The target is a PEGA domain-containing protein from a Gemmatimonadota bacterium, and the sequence may cover just one domain of it. The site is a stretch of β-strands and adjoining loops, approached here by a helical minibinder of 79 residues.

Target sequence: MLGGPSRVASRAGGARSDSASGPSRPAIRSGAPAPRRAGPPAGRLRLLTTPPDAEIVIDSRRVGVGSAFDLGIVPGPRHLEVRARGYETFDTTVVIEPGSTLSLGRVTLRSRGSR

Starting binder: MLSRKLKEIVEDFFDEAIRRNPNPERFRAMKEFVLEAFEYHSSNEEFLEWIKEFKKRLPDEKLKRLIDELYNRLKAAAA

Predicted starting complex, target first:
Amino acid sequence: MLGGPSRVASRAGGARSDSASGPSRPAIRSGAPAPRRAGPPAGRLRLLTTPPDAEIVIDSRRVGVGSAFDLGIVPGPRHLEVRARGYETFDTTVVIEPGSTLSLGRVTLRSRGSR
Amino acid sequence: MLSRKLKEIVEDFFDEAIRRNPNPERFRAMKEFVLEAFEYHSSNEEFLEWIKEFKKRLPDEKLKRLIDELYNRLKAAAA
Repeated sequence: MLGGPSRVASRAGGARSDSASGPSRPAIRSGAPAPRRAGPPAGRLRLLTTPPDAEIVIDSRRVGVGSAFDLGIVPGPRHLEVRARGYETFDTTVVIEPGSTLSLGRVTLRSRGSR
Repeated sequence: MLSRKLKEIVEDFFDEAIRRNPNPERFRAMKEFVLEAFEYHSSNEEFLEWIKEFKKRLPDEKLKRLIDELYNRLKAAAA
């Protein structure tokens, strides 16, 4: 077949016309990351934990320990976990609205054990 | 007590920030937030570490500078 070098295989018309002289759809290449989704403004999250060393996790990403104050979050439904050793994990879905601050106040974990 | 002194420093510091800034609502919220965190720590060292972590996650440089000043005052009083 054309087992030739793939480098030249793209001569089929469009190869050199990466410069398809039209205004490129600079699709990603003209700048930083793909801007296909110009995002809405971030929402913000505010909460404090009890115990004060609890880990705060949003969408599987640790975002703080003991607190989050005006933390920027992509809008939409987000999975929030708060966890600490010896305590039951708090987990819920929160809805982050663009340009707004969601204040959860104090998230108090329940101690594990026999009660 | 030393812990009581730190609490007073936090209160006075934020009261000043609230008075000086055109948008005091955020600073009022931050005061309550920091004071509540203070109540949960069992030592000055733990609270000072919490303040350092809190600073790291603040959204802008003005707030970071403000909290850095607070931290320095608390550290000096706790020494």

All structures here are models, and every effect on binding is a computed estimate that has not been tested experimentally.

At the outset, Phe33 on binder helix 2 lies against target Arg46, Leu47, Leu48 and Phe69, and binder Met30, Phe54 and Leu58 also gather around that target phenylalanine. Binder Arg26 and Glu36 form salt bridges with target Asp70 and Arg106, respectively. Each variant is made from the parent sequence, meaning the best design so far.

## Variant 1

Ala29Ser in helix 2 and Lys55Ala in helix 3 make predicted binding weaker. Ala29 only grazes target Arg46 and Phe69, whereas the serine rests against Phe69. Position 55 has no lasting contact in either form. These contacts do not explain the loss, and the parent sequence stays.

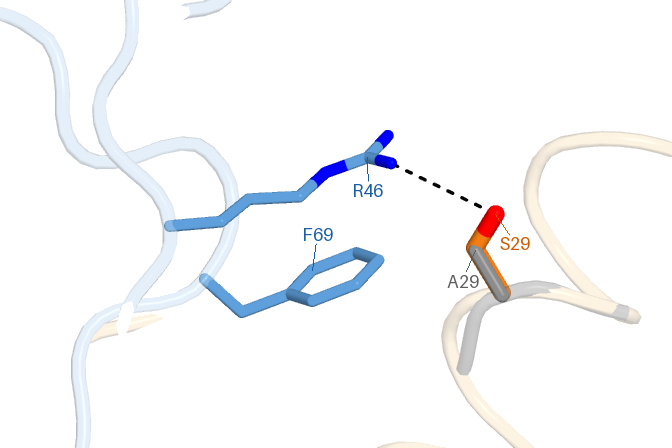
Ala29Ser beside target Arg46 and Phe69, with the old side chain gray, the new one orange and target residues blue. Each close-up shows one of several predicted models, with close polar atoms joined by dashes; the text goes by what most predictions agree on, which may be fewer bonds.

## Variant 2

With Ala29Lys, Phe33Val, His41Phe and Arg57Tyr, computed binding goes down sharply, and the binder cannot be placed reliably. Valine is probably too short to cover the target patch under Phe33, and the new lysine could be repelled by target Arg46, but neither effect is isolated.

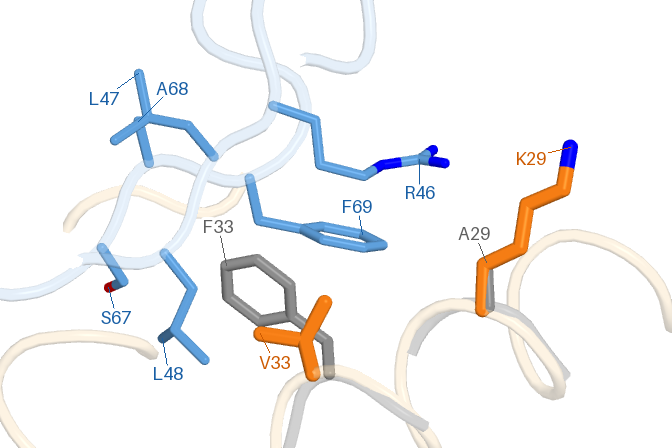
Phe33Val and Ala29Lys overlaid on the parent pose, near target Arg46, Leu48 and Phe69.

## Variant 3

The helix 3 pair Glu49Leu and Glu53Asn has a strongly negative predicted effect. Two negative charges disappear, but neither glutamate touches the target consistently and the variant has no dependable pose, so the cause is unclear.

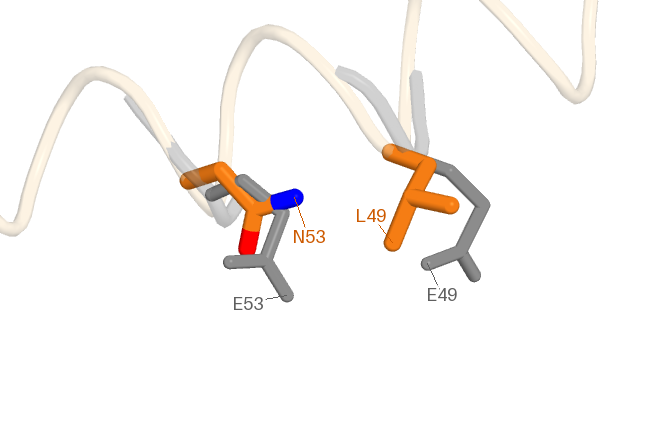
Glu49Leu and Glu53Asn on the parent pose, with no target residue close enough to draw.

## Variant 4

Arg4Pro, Tyr40Ile and Asp60Asn leave predicted binding much weaker, with an uncertain pose. Of the original residues, only Tyr40 engages the target, touching its Pro52 and hydrogen bonding to its Arg106. An isoleucine side chain cannot make that bond, and proline may also disturb helix 1.

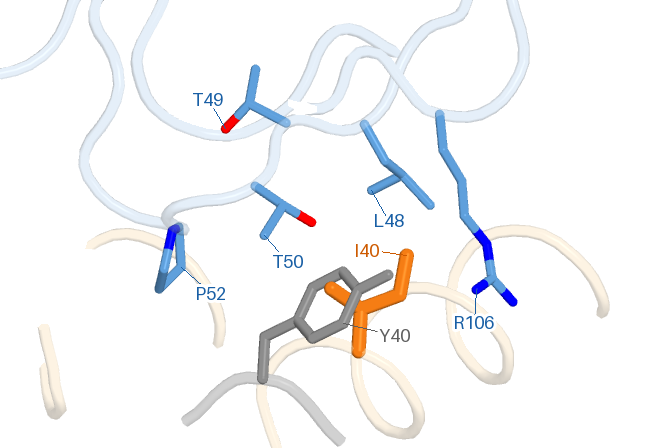
Tyr40Ile among target Leu48, Thr50, Pro52 and Arg106.

## Variant 5

Combining Met30Ile, Glu36Gly, Ala37Ile and Arg57Ile sends computed binding far down. No convincing complex emerges. Glycine removes the carboxylate paired with target Arg106 and may loosen helix 2, while isoleucine lacks the polar reach of Arg57, which hydrogen bonds to the backbone of target Val63.

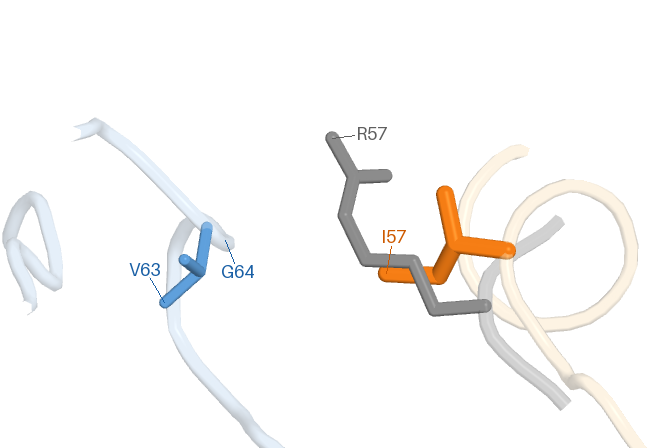
Arg57Ile superimposed on the parent pose, beside target Val63 and Gly64.

## Variant 6

Pro22Ser, Glu53Asn and Arg57Asn make predicted binding stronger. On helix 3, Asn57 stays against target Gly64 but trades arginine's hydrogen bond to target Val63 for bonds to the backbone of target Val65 and Ser67. A short amide that both donates and accepts suits exposed strand backbone, which plausibly explains the gain, though the substitution is not tested alone.

Asn53 now brushes target Val65, loop position 22 remains out of contact, and Arg26 gains contact with target Phe69. All three substitutions enter the parent sequence.

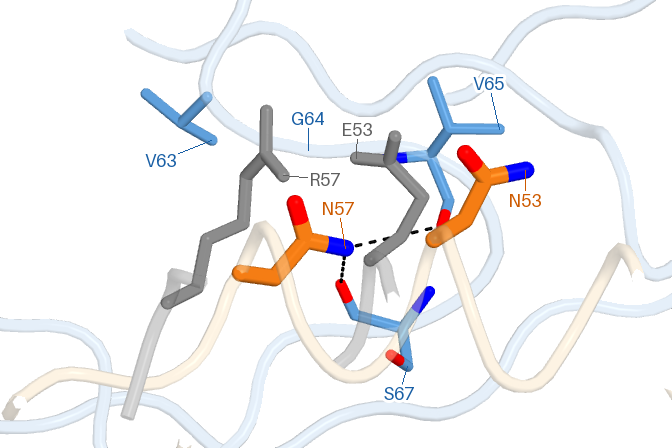
Arg57Asn and Glu53Asn with target Val63, Gly64, Val65 and Ser67.

## Variant 7

For Tyr40Ile with Glu49Leu, the predicted effect is negative. In the current parent sequence, Tyr40 lies against target Thr50 and Pro52. Isoleucine meets target Arg106 instead, and Leu49 finds no steady partner, so the ring's lost packing seems to be poorly compensated. Neither substitution is kept.

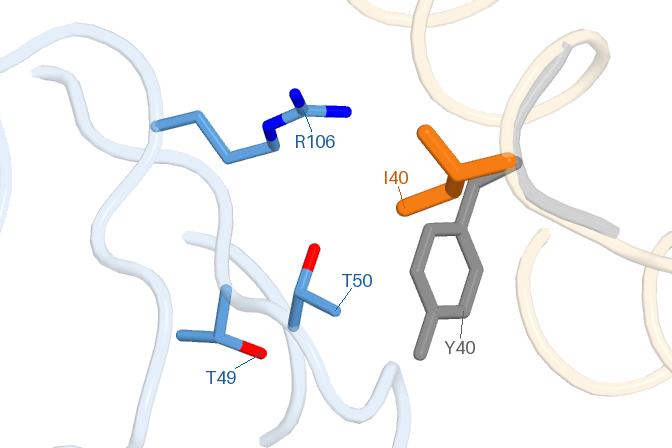
Tyr40Ile near target Thr49, Thr50 and Arg106, with the old binder overlaid on the new pose.

## Variant 8

After Arg26Phe, Tyr40Ala, Leu58Ile and Pro59Asp, predicted binding is far weaker and the pose unreliable. Both Arg26 and Pro59 contact target Asp70 in the parent sequence. Removing its salt-bridge partner while placing an acid nearby is probably unfavorable, as is stripping away the Tyr40 ring.

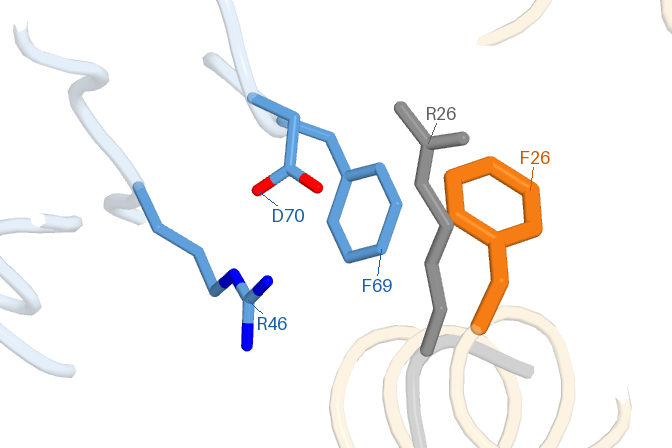
Arg26Phe with target Arg46, Phe69 and Asp70.

## Variant 9

Met30Val, Glu36Asp and Tyr40Ser shorten three helix 2 side chains, and computed binding goes down. Val30 still touches target Phe69 and Asp36 keeps the salt bridge to target Arg106, but Ser40 scarcely reaches target Pro52. Asn57 also loses its bonds to the target backbone. These losses apparently outweigh a new contact between binder Leu63 and target Phe69.

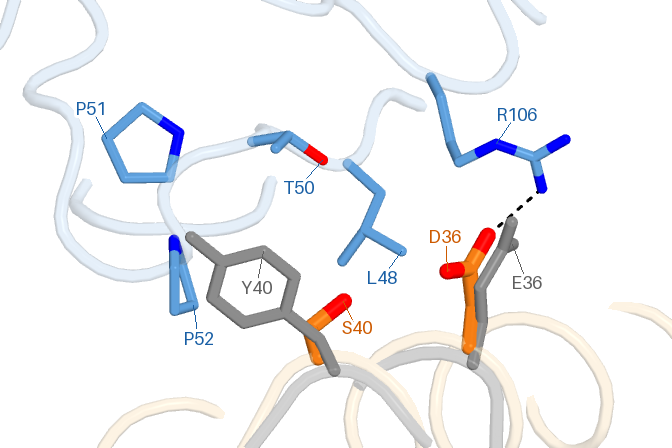
Glu36Asp and Tyr40Ser facing target Leu48, Thr50, Pro52 and Arg106.

## Variant 10

The predicted effect of Met30Gly, Phe54Val and Pro59Met is strongly negative. There is no trustworthy pose to inspect, but Met30 and Phe54 both flank target Phe69, and shrinking them probably opens the hydrophobic pocket around it. Replacing Pro59 could also reshape the loop beside target Asp70.

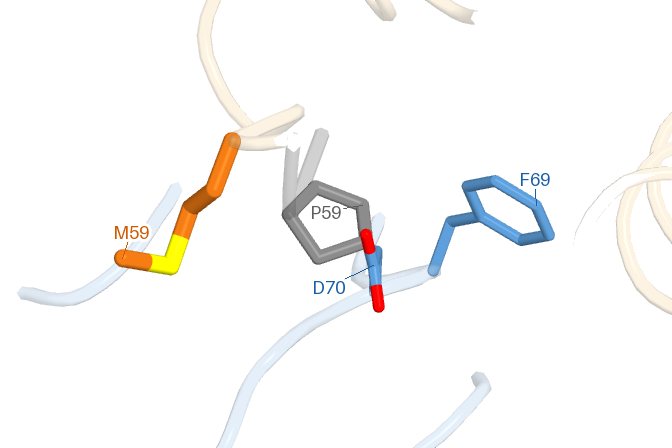
Pro59Met beside target Phe69 and Asp70.

## Variant 11

With Ala29Ser, Tyr40Ile, His41Tyr and Glu49Leu, computed binding goes up. Tyr41, in the loop after helix 2, keeps histidine's contact with target Pro52 and adds a hydrogen bond to the backbone of target Thr49. Ile40 shifts to target Leu48 and Arg106, Leu49 now reaches target Pro52 and Asp53, and Ser29 hydrogen bonds to target Arg46. Binder Trp50 gains a bond to the backbone of target Gly66, although the salt bridges of Arg26 and Glu36 are lost.

Tyr40Ile and Glu49Leu were unfavorable as a pair, so adding Ser29 and Tyr41 makes the difference, perhaps by reseating the binder. All four substitutions are carried forward.

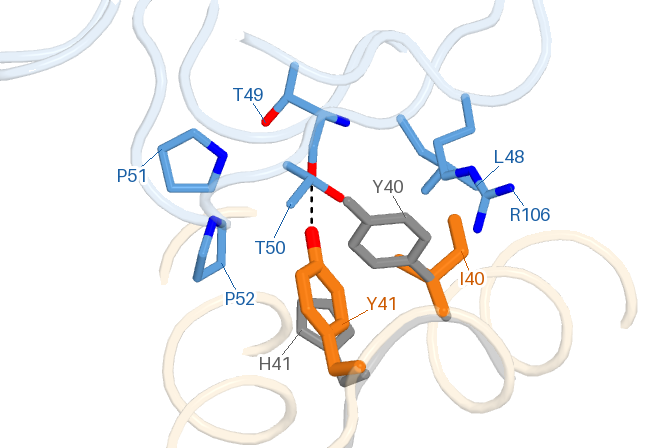
Tyr40Ile and His41Tyr near target Leu48, Thr49, Pro52 and Arg106, with the old binder overlaid on the new pose.

## Variant 12

Met30Glu, Ile40Val, Leu49Arg and Phe54Ala give much weaker predicted binding, and the binder's placement becomes uncertain. Target Phe69 would lose an aromatic neighbor and gain a charged one, probably a poor exchange. The other substitutions may erode packing at target Leu48 and Pro52.

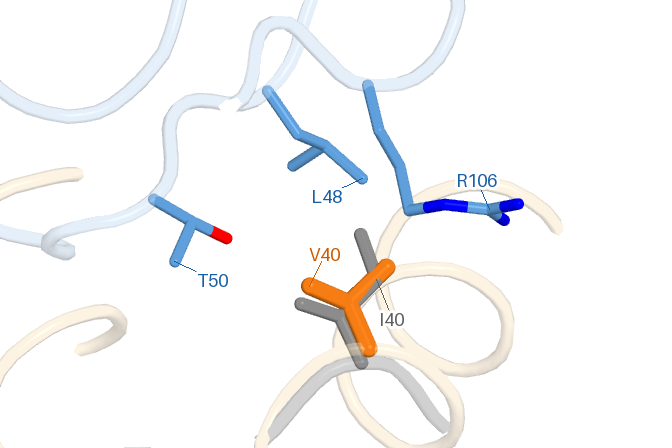
Ile40Val with target Leu48, Thr50 and Arg106.

## Variant 13

Arg26Met, Tyr41Leu, Leu49Asp and Asn57Lys take computed binding steeply down. Leu41 still touches target Pro52, and Lys57 target Gly64, but both positions lose their hydrogen bonds, as does binder Trp50. Met26 and Asp49 make no lasting contact, the latter perhaps repelled by target Asp53. The pattern suggests that packing alone cannot replace bonds to the target backbone.

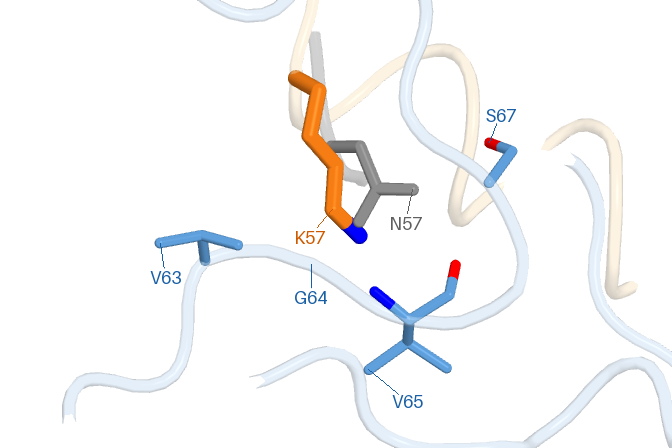
Asn57Lys alongside target Val63, Gly64, Val65 and Ser67.

## Variant 14

Lys55Ala in helix 3 and Leu63Glu in helix 4 have a positive predicted effect. Neither position holds a target contact before or after, although Arg26 settles back against target Phe69. The benefit may be indirect, and the contacts say little about its origin, especially as Lys55Ala also appeared in the unfavorable first variant. Both substitutions join the parent sequence.

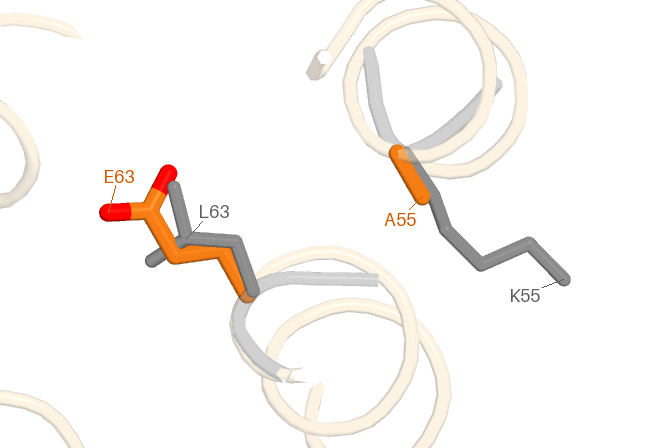
Lys55Ala and Leu63Glu, with no target residue near enough to show.

## Variant 15

With Phe33Val, Tyr41Leu and Glu46Ser, predicted binding is far weaker, and no reliable pose remains. Phe33 spans target Arg46, Leu47, Leu48, Ser67 and Phe69, a surface valine is unlikely to cover. Leucine also lacks the Tyr41 hydroxyl, and serine may fall short of target Pro52, which binder Glu46 touches.

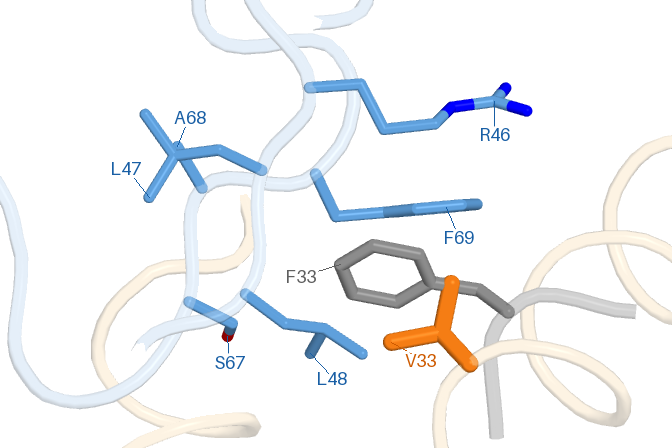
Phe33Val opposite target Arg46, Leu47, Leu48, Ser67 and Phe69.

## Variant 16

Asn21Ser and Glu46Asp leave computed binding essentially unchanged. Loop position 21 stays out of contact, and the shorter acid on helix 3 still reaches target Pro52. Ser29 loses its hydrogen bond to target Arg46, suggesting that this bond matters little. The parent sequence is retained.

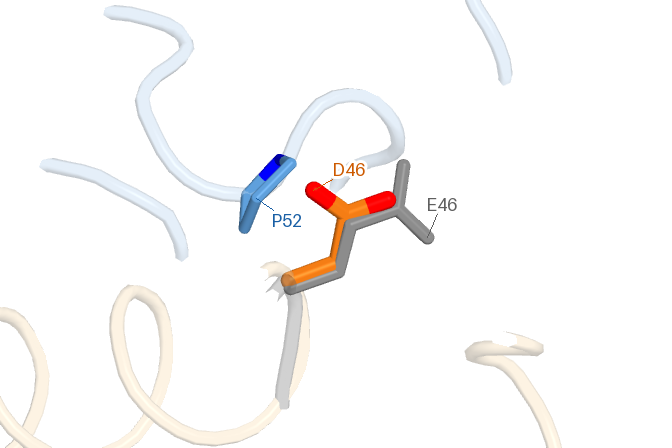
Glu46Asp next to target Pro52.

## Variant 17

For Ala37Asn and Tyr41Val, the predicted effect is strongly negative. Asn37 meets target Leu48 more fully than alanine does, but Val41 loses both the bond to target Thr49 and the contact with target Pro52. Ser29, Ile40 and Leu49 also shed contacts, consistent with either a lost tyrosine anchor or crowding at position 37.

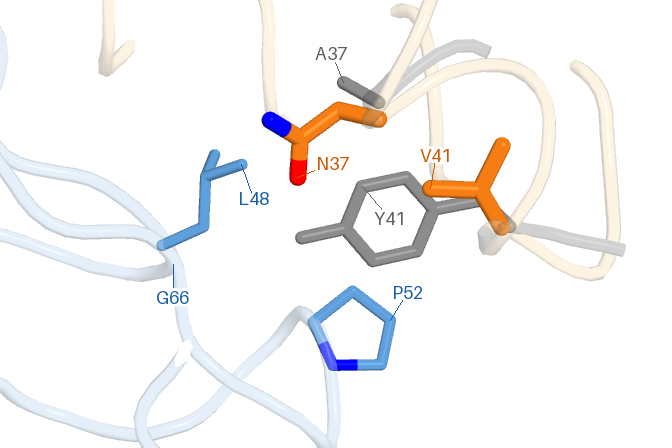
Tyr41Val and Ala37Asn near target Leu48, Pro52 and Gly66, with the old binder overlaid on the new pose.

## Variant 18

Ser29Gln and Phe33Gln bring computed binding down a long way. Gln29 disengages, and Gln33 keeps only target Phe69 from the patch that phenylalanine covered. Arg26 and Met30 come away from that ring too. A flexible, polar amide seems a poor replacement for a broad aromatic face, even with a new salt bridge from Glu36 to target Arg46.

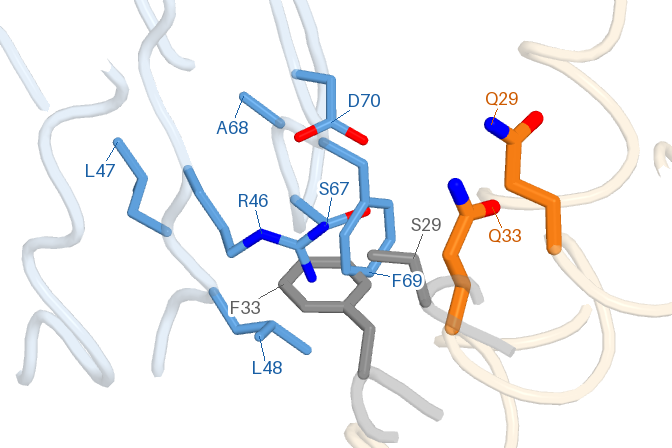
Phe33Gln and Ser29Gln with target Arg46, Leu48, Ser67, Phe69 and Asp70.

## The resulting design and the target's preferences

Variant 14 is the best design, with much stronger predicted binding than the start and a confidently modeled interface. It carries Pro22Ser, Ala29Ser, Tyr40Ile, His41Tyr, Glu49Leu, Glu53Asn, Lys55Ala, Arg57Asn and Leu63Glu.

Final binder: MLSRKLKEIVEDFFDEAIRRNSNPERFRSMKEFVLEAFEIYSSNEEFLLWIKNFAKNLPDEKEKRLIDELYNRLKAAAA

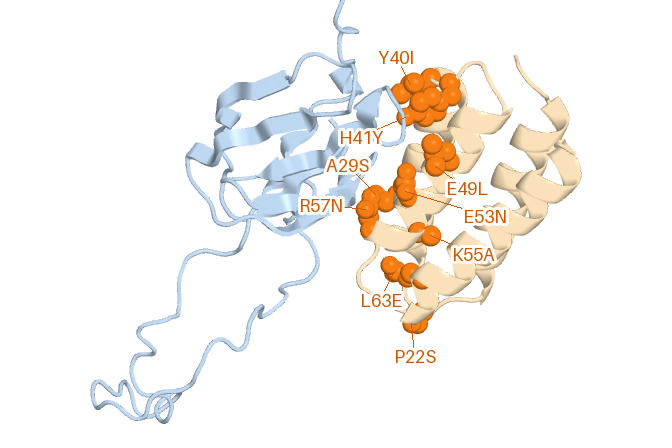
The whole final complex, with the target pale blue, the binder pale orange and side chains that differ from the start as orange spheres.

The predictions favor a hydrophobic center: a broad aromatic residue at binder position 33, Met30 and Phe54 around target Phe69, and Ile40 and Trp50 against target Leu48. Around it, they favor hydrogen bonds to the target backbone, from binder Tyr41 to target Thr49, Trp50 to target Gly66, Asn53 to target Pro52, and Asn57 to target Val65 and Ser67. That points to a long aromatic donor at position 41 and a short amide at 57. Nonpolar Ile40 and Leu49 are favored in the company of Ser29 and Tyr41, whereas the starting salt bridges appear dispensable.

The models disfavor small or polar replacements for Phe33, shrinking or charging the pocket around target Phe69, aliphatic residues at position 41, and new acids beside the target's aspartates. Because every variant combines substitutions, these preferences are inferences, and each is best judged together with its neighbors.